# Mutating a minibinder against oxidized purine nucleoside triphosphate hydrolase

The target was oxidized purine nucleoside triphosphate hydrolase.

Target sequence: MRSATLCFLLKENEVLLGMKKKGFGEGKWNGFGGKVEQGESIEAAAVREMREESGVLARGIRKHAELTFIFPKKPEWDQVVHVFVAKEWEGEPVESDEMAPRWFAHKDIPFKSMWVDDKHWLPLVLEGRFVRGTFRFDGDDLLDFEVKTDE

Starting binder sequence: SEELRRIEERALSFPGVREVEAFYRDDGEPAFHIVLQGPDPAEAGALMLEHARFPYTYRLRLLPPQ

Modelled complex:
């Protein structure tokens, strides 16, 4: 099963999201991340993708979720997404060809313009909880899912 | 058990929660099936999960509005 990363910068009561400007997920807000490459650690991939997509070098990342995505009709798409949070970074977020970054207060997170699963785990991560989830999809349709939090 | 029943009752008290049933996963750990329905079952599920402070697995099924 392939591995991917997702990284969120946090300050006070805000989270940094990026508007996907082109390609898969275009027009949706998301965290910053991508596939883990061969010979690359998961943490290294999270830092690399954040820098490529926003110009920011994340520091002291901590894992806060492990999300498994299952596609019964396309099992080759099955993946585990490792979600990280960082409260320290170097540089300022800048728009890239792929992402336009923006800070959102937690209460203003635009879930209606995000992937359908995000509302079920992202708020828990922002509260500082560790989340394990499994989400089963048929294309864009969420069939069912499980969520477990550690205290 | 009493704890599982209490959790079922609490989950069922949330708006949009239609059914709650405890079950045991293949690894023997307890979990809860939760069926949601109403005008926005996804929002109801997210709200219930935010208030569920017990470290259990919740399996959610979102039904379309009636």
């Amino acid at each position: 099963m392939r591995s991917a990363t997702l990284c969120f910068l946090l300050k006070e009561n805000e989270v940094l999201l990026g508007m996907k400007k082109k390609g898969f997920g275009e027009g949706k807000w998301n965290g910053f991340g991508g596939k883990v490459e061969q010979g690359e650690s998961i943490e290294a991939a999270a830092v690399r993708e954040m820098r490529e997509e926003s110009g920011v070098l994340a520091r002291g990342i901590r894992k806060h979720a492990e999300l498994t995505f299952i596609f019964p009709k396309k099992p080759e798409w099955d993946q585990v997404v490792h979600v990280f949070v960082a409260k320290e970074w170097e540089g300022e977020p800048v728009e890239s060809d792929e992402m336009a970054p923006r800070w959102f207060a937690h209460k203003d997170i635009p879930f209606k313009s995000m992937w359908v699963d995000d509302k079920h785990w992202l708020p828990l991560v922002l509260e500082g909880r560790f989340v394990r989830g499994t989400f089963r999809f048929d294309g864009d349709d969420l069939l069912d899912f499980e969520v477990k939090t550690d205290e | 058990s009493e704890e599982l029943r209490r959790i079922e009752e609490r989950a069922l008290s949330f708006p949009g929660v239609r059914e709650v049933e405890a079950f045991y996963r293949d690894d023997g750990e307890p979990a809860f099936h939760i069926v949601l329905q109403g005008p926005d079952p996804a929002e109801a599920g997210a709200l219930m999960l935010e208030h569920a402070r017990f470290p259990y697995t919740y399996r959610l099924r979102l039904l379309p509005p009636q």

All structures and binding effects described here were computed, not measured.

## Step 1: p.Leu60Arg

Swapping in p.Leu60Arg gave a weaker predicted binder. Leu60, on the binder's third strand, had rested against target Phe145 while their backbones hydrogen-bonded. With arginine, no reliable complex emerged, probably because a charged group suits that aromatic surface poorly. The starting sequence remained the working design.

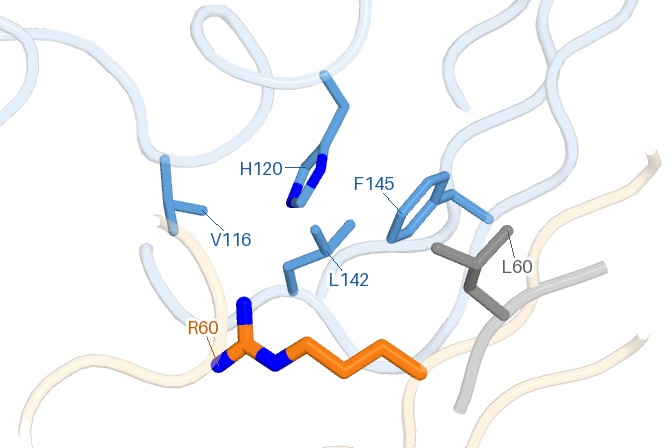
Binder p.Leu60Arg near target Val116, His120, Leu142 and Phe145, with the old side chain gray, the new one orange and target residues blue. These views use one predicted model apiece and draw its polar contacts as dashes; the text goes by what most predictions agree on, which may be fewer bonds.

## Step 2: p.Gly45Asn

When p.Gly45Asn was made, predicted binding went down. Gly45, in the binder's second helix, had only grazed target His120. The mutant could not be placed with confidence and was dropped; asparagine may have been too bulky or too polar for the gap.

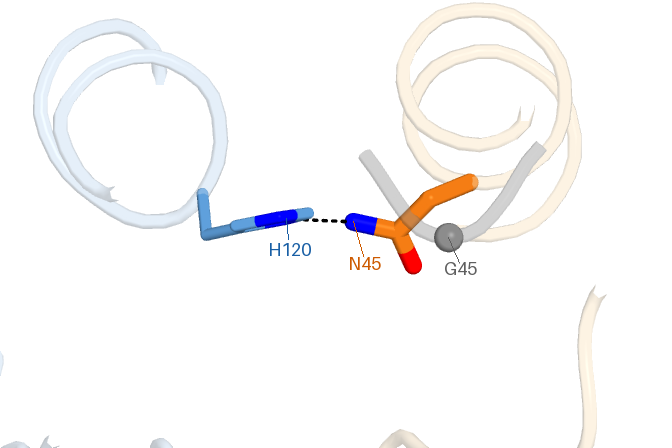
Binder p.Gly45Asn beside target His120.

## Step 3: p.Leu49Ile

The p.Leu49Ile variant was predicted to bind more loosely than the working design. Leu49 had reached from the second helix to target Val147, and without it the binding arrangement became uncertain. Isoleucine is similarly hydrophobic but branches nearer the backbone, so shape or helix preference may have mattered. Leucine stayed.

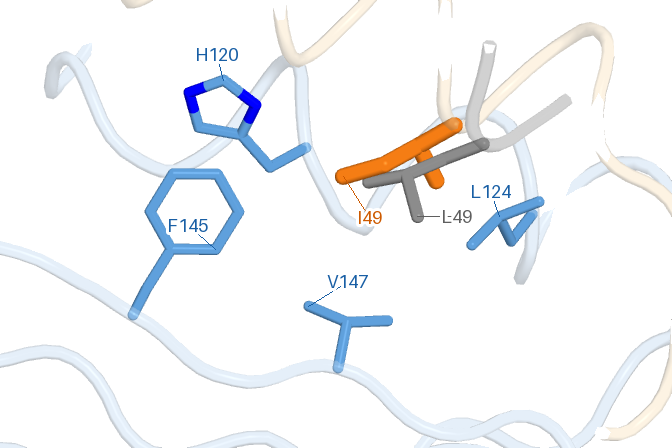
Binder p.Leu49Ile among target His120, Leu124, Phe145 and Val147.

## Step 4: p.Ala46Asp

With p.Ala46Asp, modelled affinity slipped. Binder Ala46 had lain against target Lys119. Although aspartate can pair with lysine, no dependable complex resulted, perhaps because it is a poor helix former and costly to strip of water. Alanine was retained.

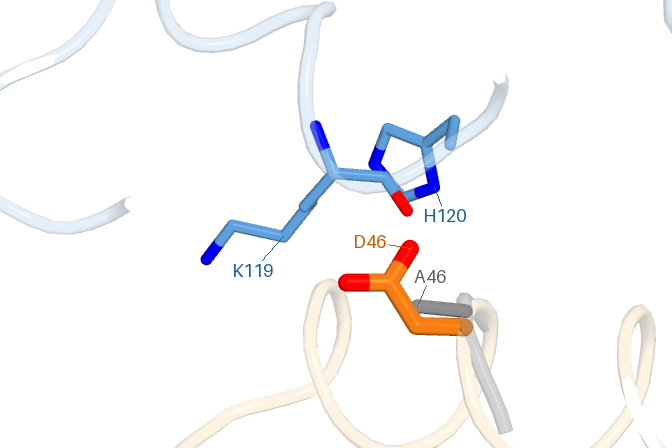
Binder p.Ala46Asp, overlaid on the earlier design's pose, near target Lys119 and His120.

## Step 5: p.Leu60Phe

The p.Leu60Phe mutant looked like a wash in the predictions. Phenylalanine preserved both the backbone hydrogen bonding and the packing with target Phe145, while binder Glu43 gained a salt bridge to target Lys119. Another hydrophobic residue seemed acceptable in this setting, but the working design kept leucine.

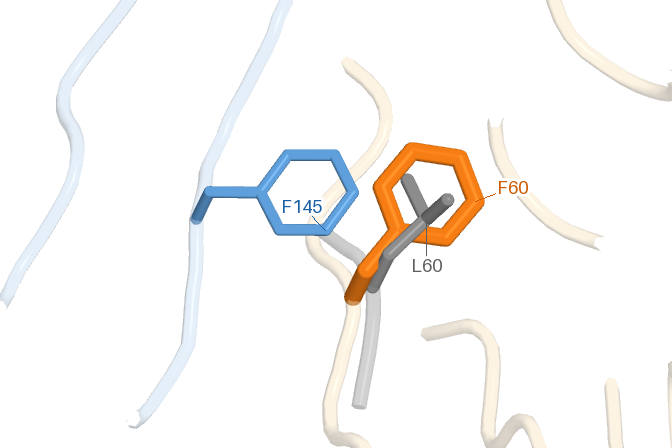
Binder p.Leu60Phe beside target Phe145.

## Step 6: p.Tyr58His + p.Arg59Glu + p.Leu60Phe

Swapping in p.Tyr58His + p.Arg59Glu + p.Leu60Phe left a weaker predicted binder. Binder Tyr58 and Leu60 had paired with the backbones of target Val147 and Phe145, and Arg59 between them had formed a salt bridge with target Glu146. The mutant had no convincing placement and was discarded. Repulsion between Glu59 and Glu146 was a plausible cause, though that mutation was never tested alone.

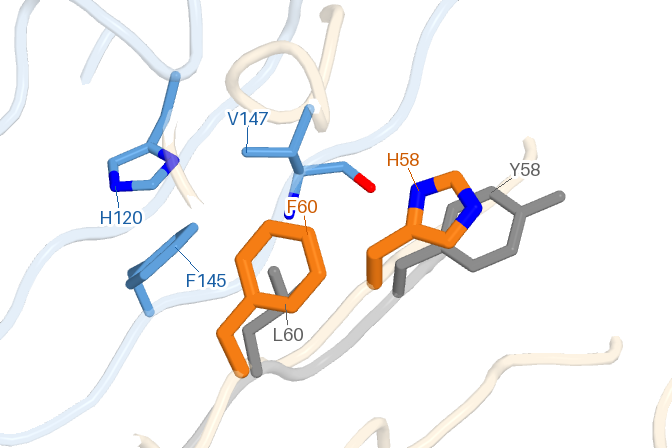
Binder p.Tyr58His and p.Leu60Phe, overlaid on the earlier design's pose, with target His120, Phe145 and Val147.

## Step 7: p.Glu50Phe

When p.Glu50Phe was introduced, computed binding went down. Glu50, on the second helix, had touched target Pro123 while sitting near the like charge of target Glu127. Removing that repulsion nevertheless left no trustworthy complex, a result the contacts did not explain. Glutamate stayed.

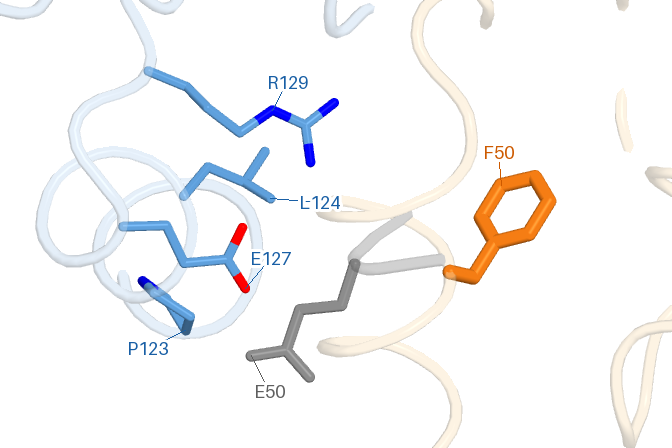
Binder p.Glu50Phe, overlaid on the earlier design's pose, near target Pro123, Leu124, Glu127 and Arg129.

## Step 8: p.Leu49Asp

The prediction for p.Leu49Asp was looser binding than the working design's. A short, charged side chain replaced the leucine that had met target Val147, and the binder lost its well-defined placement. Together with the isoleucine result, this suggested that both leucine's oiliness and its shape counted. The mutation was set aside.

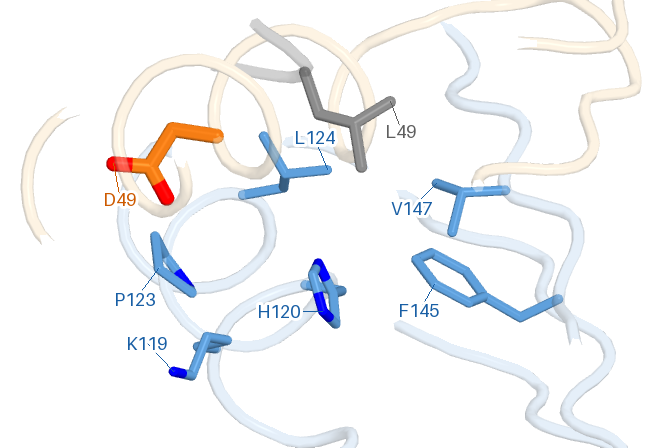
Binder p.Leu49Asp, overlaid on the earlier design's pose, with target residues including Pro123, Leu124, Phe145 and Val147.

## Step 9: p.Gly45Ala

With p.Gly45Ala, predicted affinity climbed. Alanine kept the glancing contact with target His120 and also brushed target Phe145, while binder Glu50 no longer sat close to target Glu127. A methyl group may have steadied the helix and fitted a space that did not suit asparagine. This became the working design.

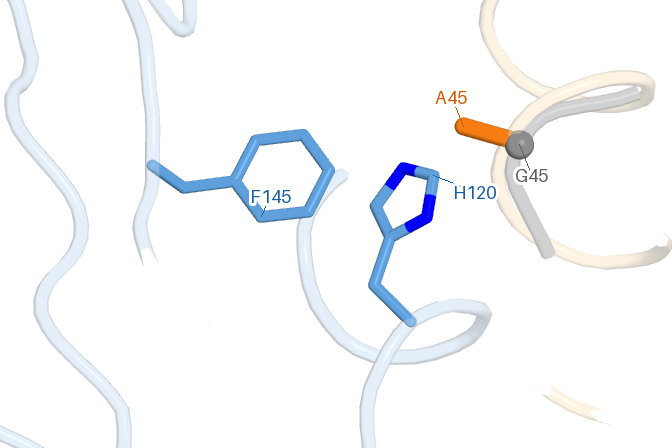
Binder p.Gly45Ala near target His120 and Phe145.

## Step 10: p.Leu62Ser

The p.Leu62Ser mutant looked like a large setback in the predictions. Leu62, on the third strand, had leaned on target Phe145, and the serine version found no reliable fit. A small polar side chain probably could not cover that ring as leucine had. Leucine was kept.

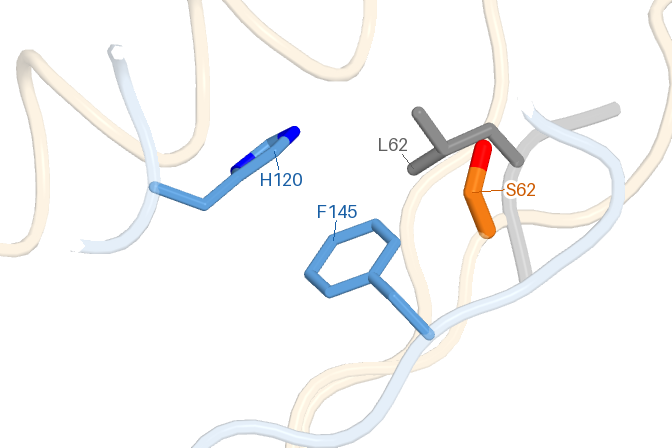
Binder p.Leu62Ser near target His120 and Phe145.

## Step 11: p.Tyr58Phe

Swapping in p.Tyr58Phe produced a far stronger predicted binder. This strand position kept its backbone pairing with target Val147. Elsewhere, binder Glu50 replaced Ala52 in backbone hydrogen bonding to target Arg129 and again approached target Glu127. These contacts hardly explained so large a gain, though shedding the hydroxyl may have suited nonpolar surroundings. The mutation joined p.Gly45Ala in the working design.

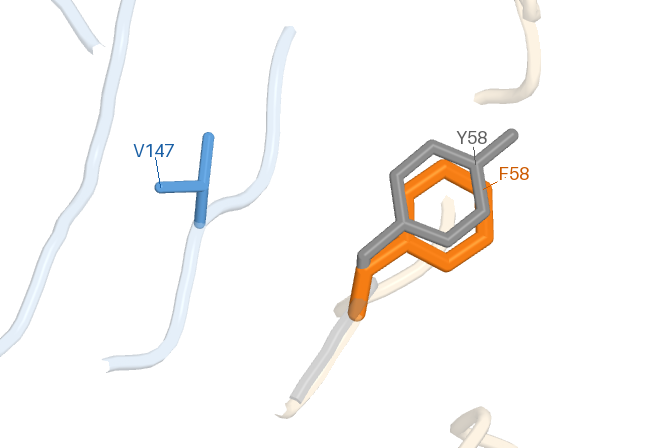
Binder p.Tyr58Phe beside target Val147.

## Step 12: p.Glu43Asp + p.Arg53Lys + p.Leu60Ala

When p.Glu43Asp + p.Arg53Lys + p.Leu60Ala were made together, predicted binding went up. On the second helix, position 43 had no consistent target contact before or after. Binder Arg53 had formed a salt bridge with target Glu127 and touched Glu151 and the like-charged Arg129, whereas lysine held no lasting contact. On the strand, Ala60 preserved the backbone pairing and packing with target Phe145.

The binder also shifted, bringing its Leu36 onto target Phe145 and its Pro41 onto target Phe111 and Lys112. Binder Leu49 left target Val147, and binder Glu50 left target Glu127 and Arg129. A smaller residue at position 60 may have allowed this reseating, but this step alone could not apportion credit. All three mutations were carried forward.

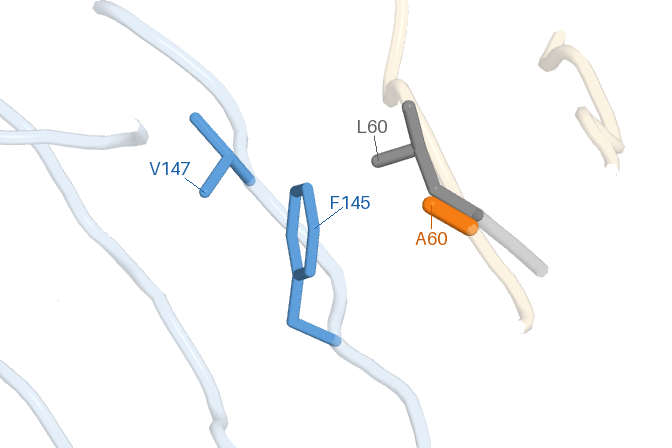
Binder p.Leu60Ala near target Phe145 and Val147.

## Step 13: p.Phe54Tyr

The p.Phe54Tyr variant was predicted to bind far more loosely than the working design. Phe54, in a binder loop, had skimmed target Thr149, and tyrosine skimmed Arg129 as well. Binder Asp40, Pro41 and Asp43 gained interactions with target Lys119, but Pro41 left target Phe111 and Lys112, and binder Arg25 lost its salt bridge to target Glu146. The added hydroxyl thus seemed to act indirectly. Phenylalanine stayed.

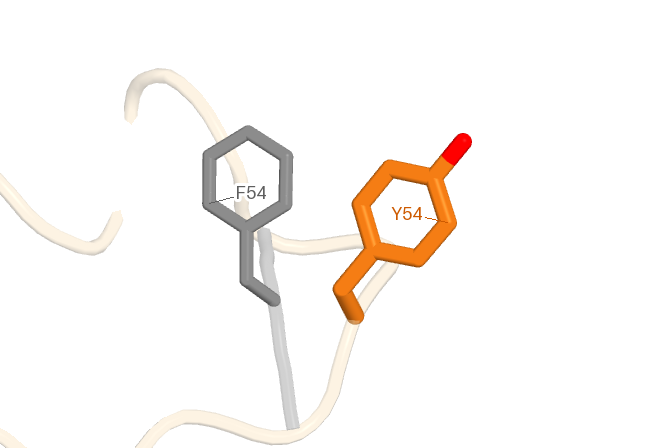
Binder p.Phe54Tyr, with no target residue near enough to draw.

## Step 14: p.Thr57Ile

With p.Thr57Ile, modelled affinity fell sharply. Thr57, in the loop before the third strand, had rested on target Glu146, and isoleucine reached Lys148 too. However, the binder moved: its Asp43 met target Lys119 while its Pro41 came away from Phe111, Lys112 and Lys119. Losing that patch probably outweighed the new contacts, and threonine was retained.

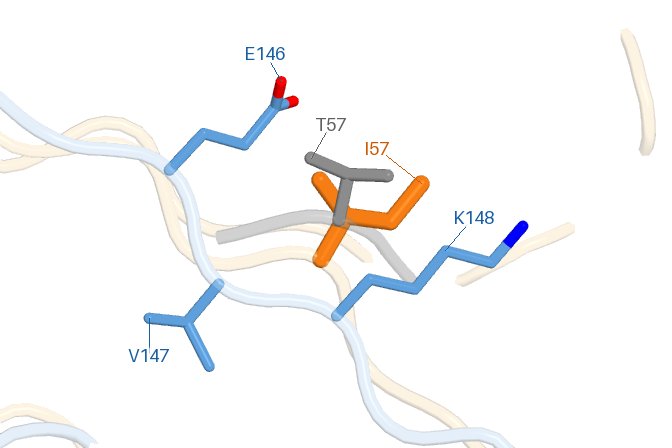
Binder p.Thr57Ile alongside target Glu146, Val147 and Lys148.

## Step 15: p.Phe58Gln

The p.Phe58Gln mutant looked much worse in the predictions. Binder Phe58 had paired with the backbone of target Val147. Glutamine has the same backbone groups, yet it gave no credible complex, suggesting that the hydrophobic ring helped hold the strand in place. The working design was unchanged.

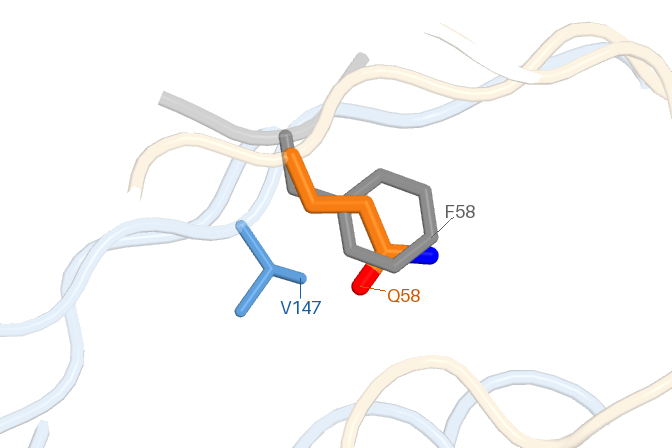
Binder p.Phe58Gln beside target Val147.

## Step 16: p.Ala60Phe

Swapping in p.Ala60Phe gave a far weaker predicted binder. Position 60 kept its hydrogen bonding and packing with target Phe145, but the binder shifted. Its Leu36 and Pro41 lost the contacts gained in step 12, and its Leu49 returned to target Val147. Binder Asp43 formed a salt bridge with target Lys119, while binder Lys53 neared the like-charged target Arg129.

Phenylalanine had matched leucine in step 5, so both larger residues may have obstructed the seating that alanine permitted. Alanine stayed.

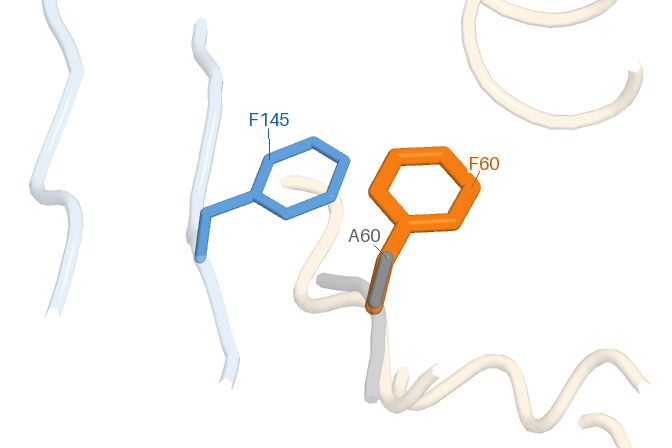
Binder p.Ala60Phe beside target Phe145.

## Step 17: p.His51Met

When p.His51Met was made, computed binding went up. Neither residue at this second-helix position touched the target consistently, although neighbouring Ala52 gained packing against target Thr149. The benefit was presumably indirect, perhaps reflecting methionine's greater preference for helices. The mutation was kept.

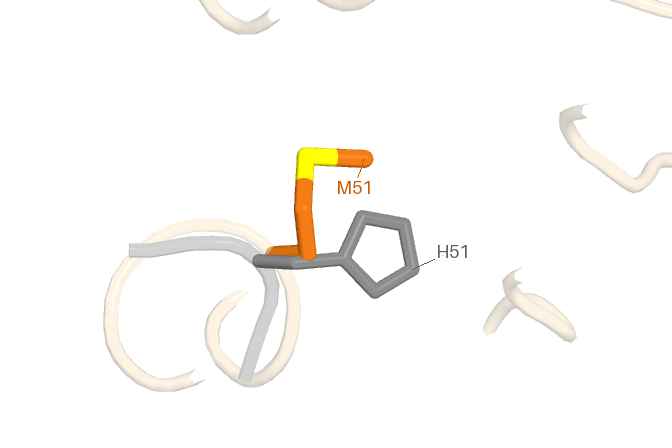
Binder p.His51Met, with no target residue near enough to draw.

## The final design and what the target favored

The best design carried p.Glu43Asp + p.Gly45Ala + p.His51Met + p.Arg53Lys + p.Tyr58Phe + p.Leu60Ala. It was predicted to bind far better than the start, with a confidently modelled interface.

Final binder sequence: SEELRRIEERALSFPGVREVEAFYRDDGEPAFHIVLQGPDPADAAALMLEMAKFPYTFRARLLPPQ

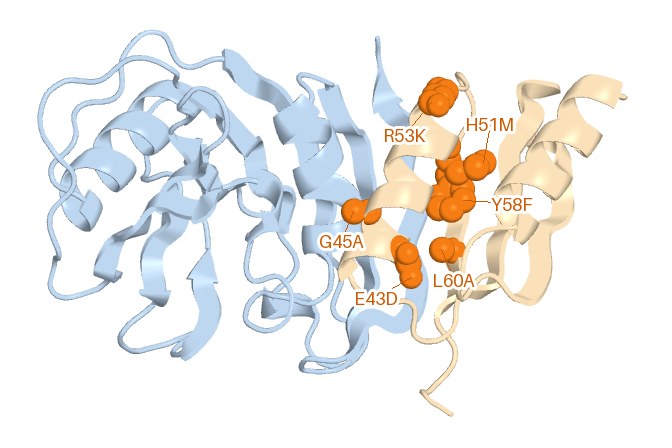
The whole final complex, with the target pale blue, the binder pale orange and side chains that differ from the start as orange spheres.

The predictions favored a binder strand paired with the target's own, with binder Phe58, Ala60 and Leu62 hydrogen-bonded to the backbones of target Val147, Phe145 and Leu143, respectively. All three also packed around target Phe145. The preferred side chains were a nonpolar aromatic at 58, a small nonpolar one at 60 and a larger aliphatic one at 62. Nearby, binder Arg25 and Arg59 offered positive charges to target Glu146, which binder Thr57 also touched.

The binder's second helix supplied the rest through mostly nonpolar side chains. Its Pro41 met target Phe111, Lys112 and Lys119, and its small Ala44 and Ala45 met Lys119 and Pro123, respectively. Binder Met48 lay against target His120, Leu124, Phe145 and Val147, binder Leu49 against Pro123, Leu124 and Glu127, and binder Ala52 against Arg129 and Thr149.

The predictions disfavored the charged or polar replacements tried at binder positions 45, 46, 49, 58, 60 and 62, as well as phenylalanine at 50 and renewed bulk at 60. Even modest changes, such as isoleucine at 49 or 57 and tyrosine at 54, were costly. Once binder Pro41 had settled against target Phe111 and Lys112, every variant that lost those contacts was predicted to bind far worse, whatever it gained elsewhere.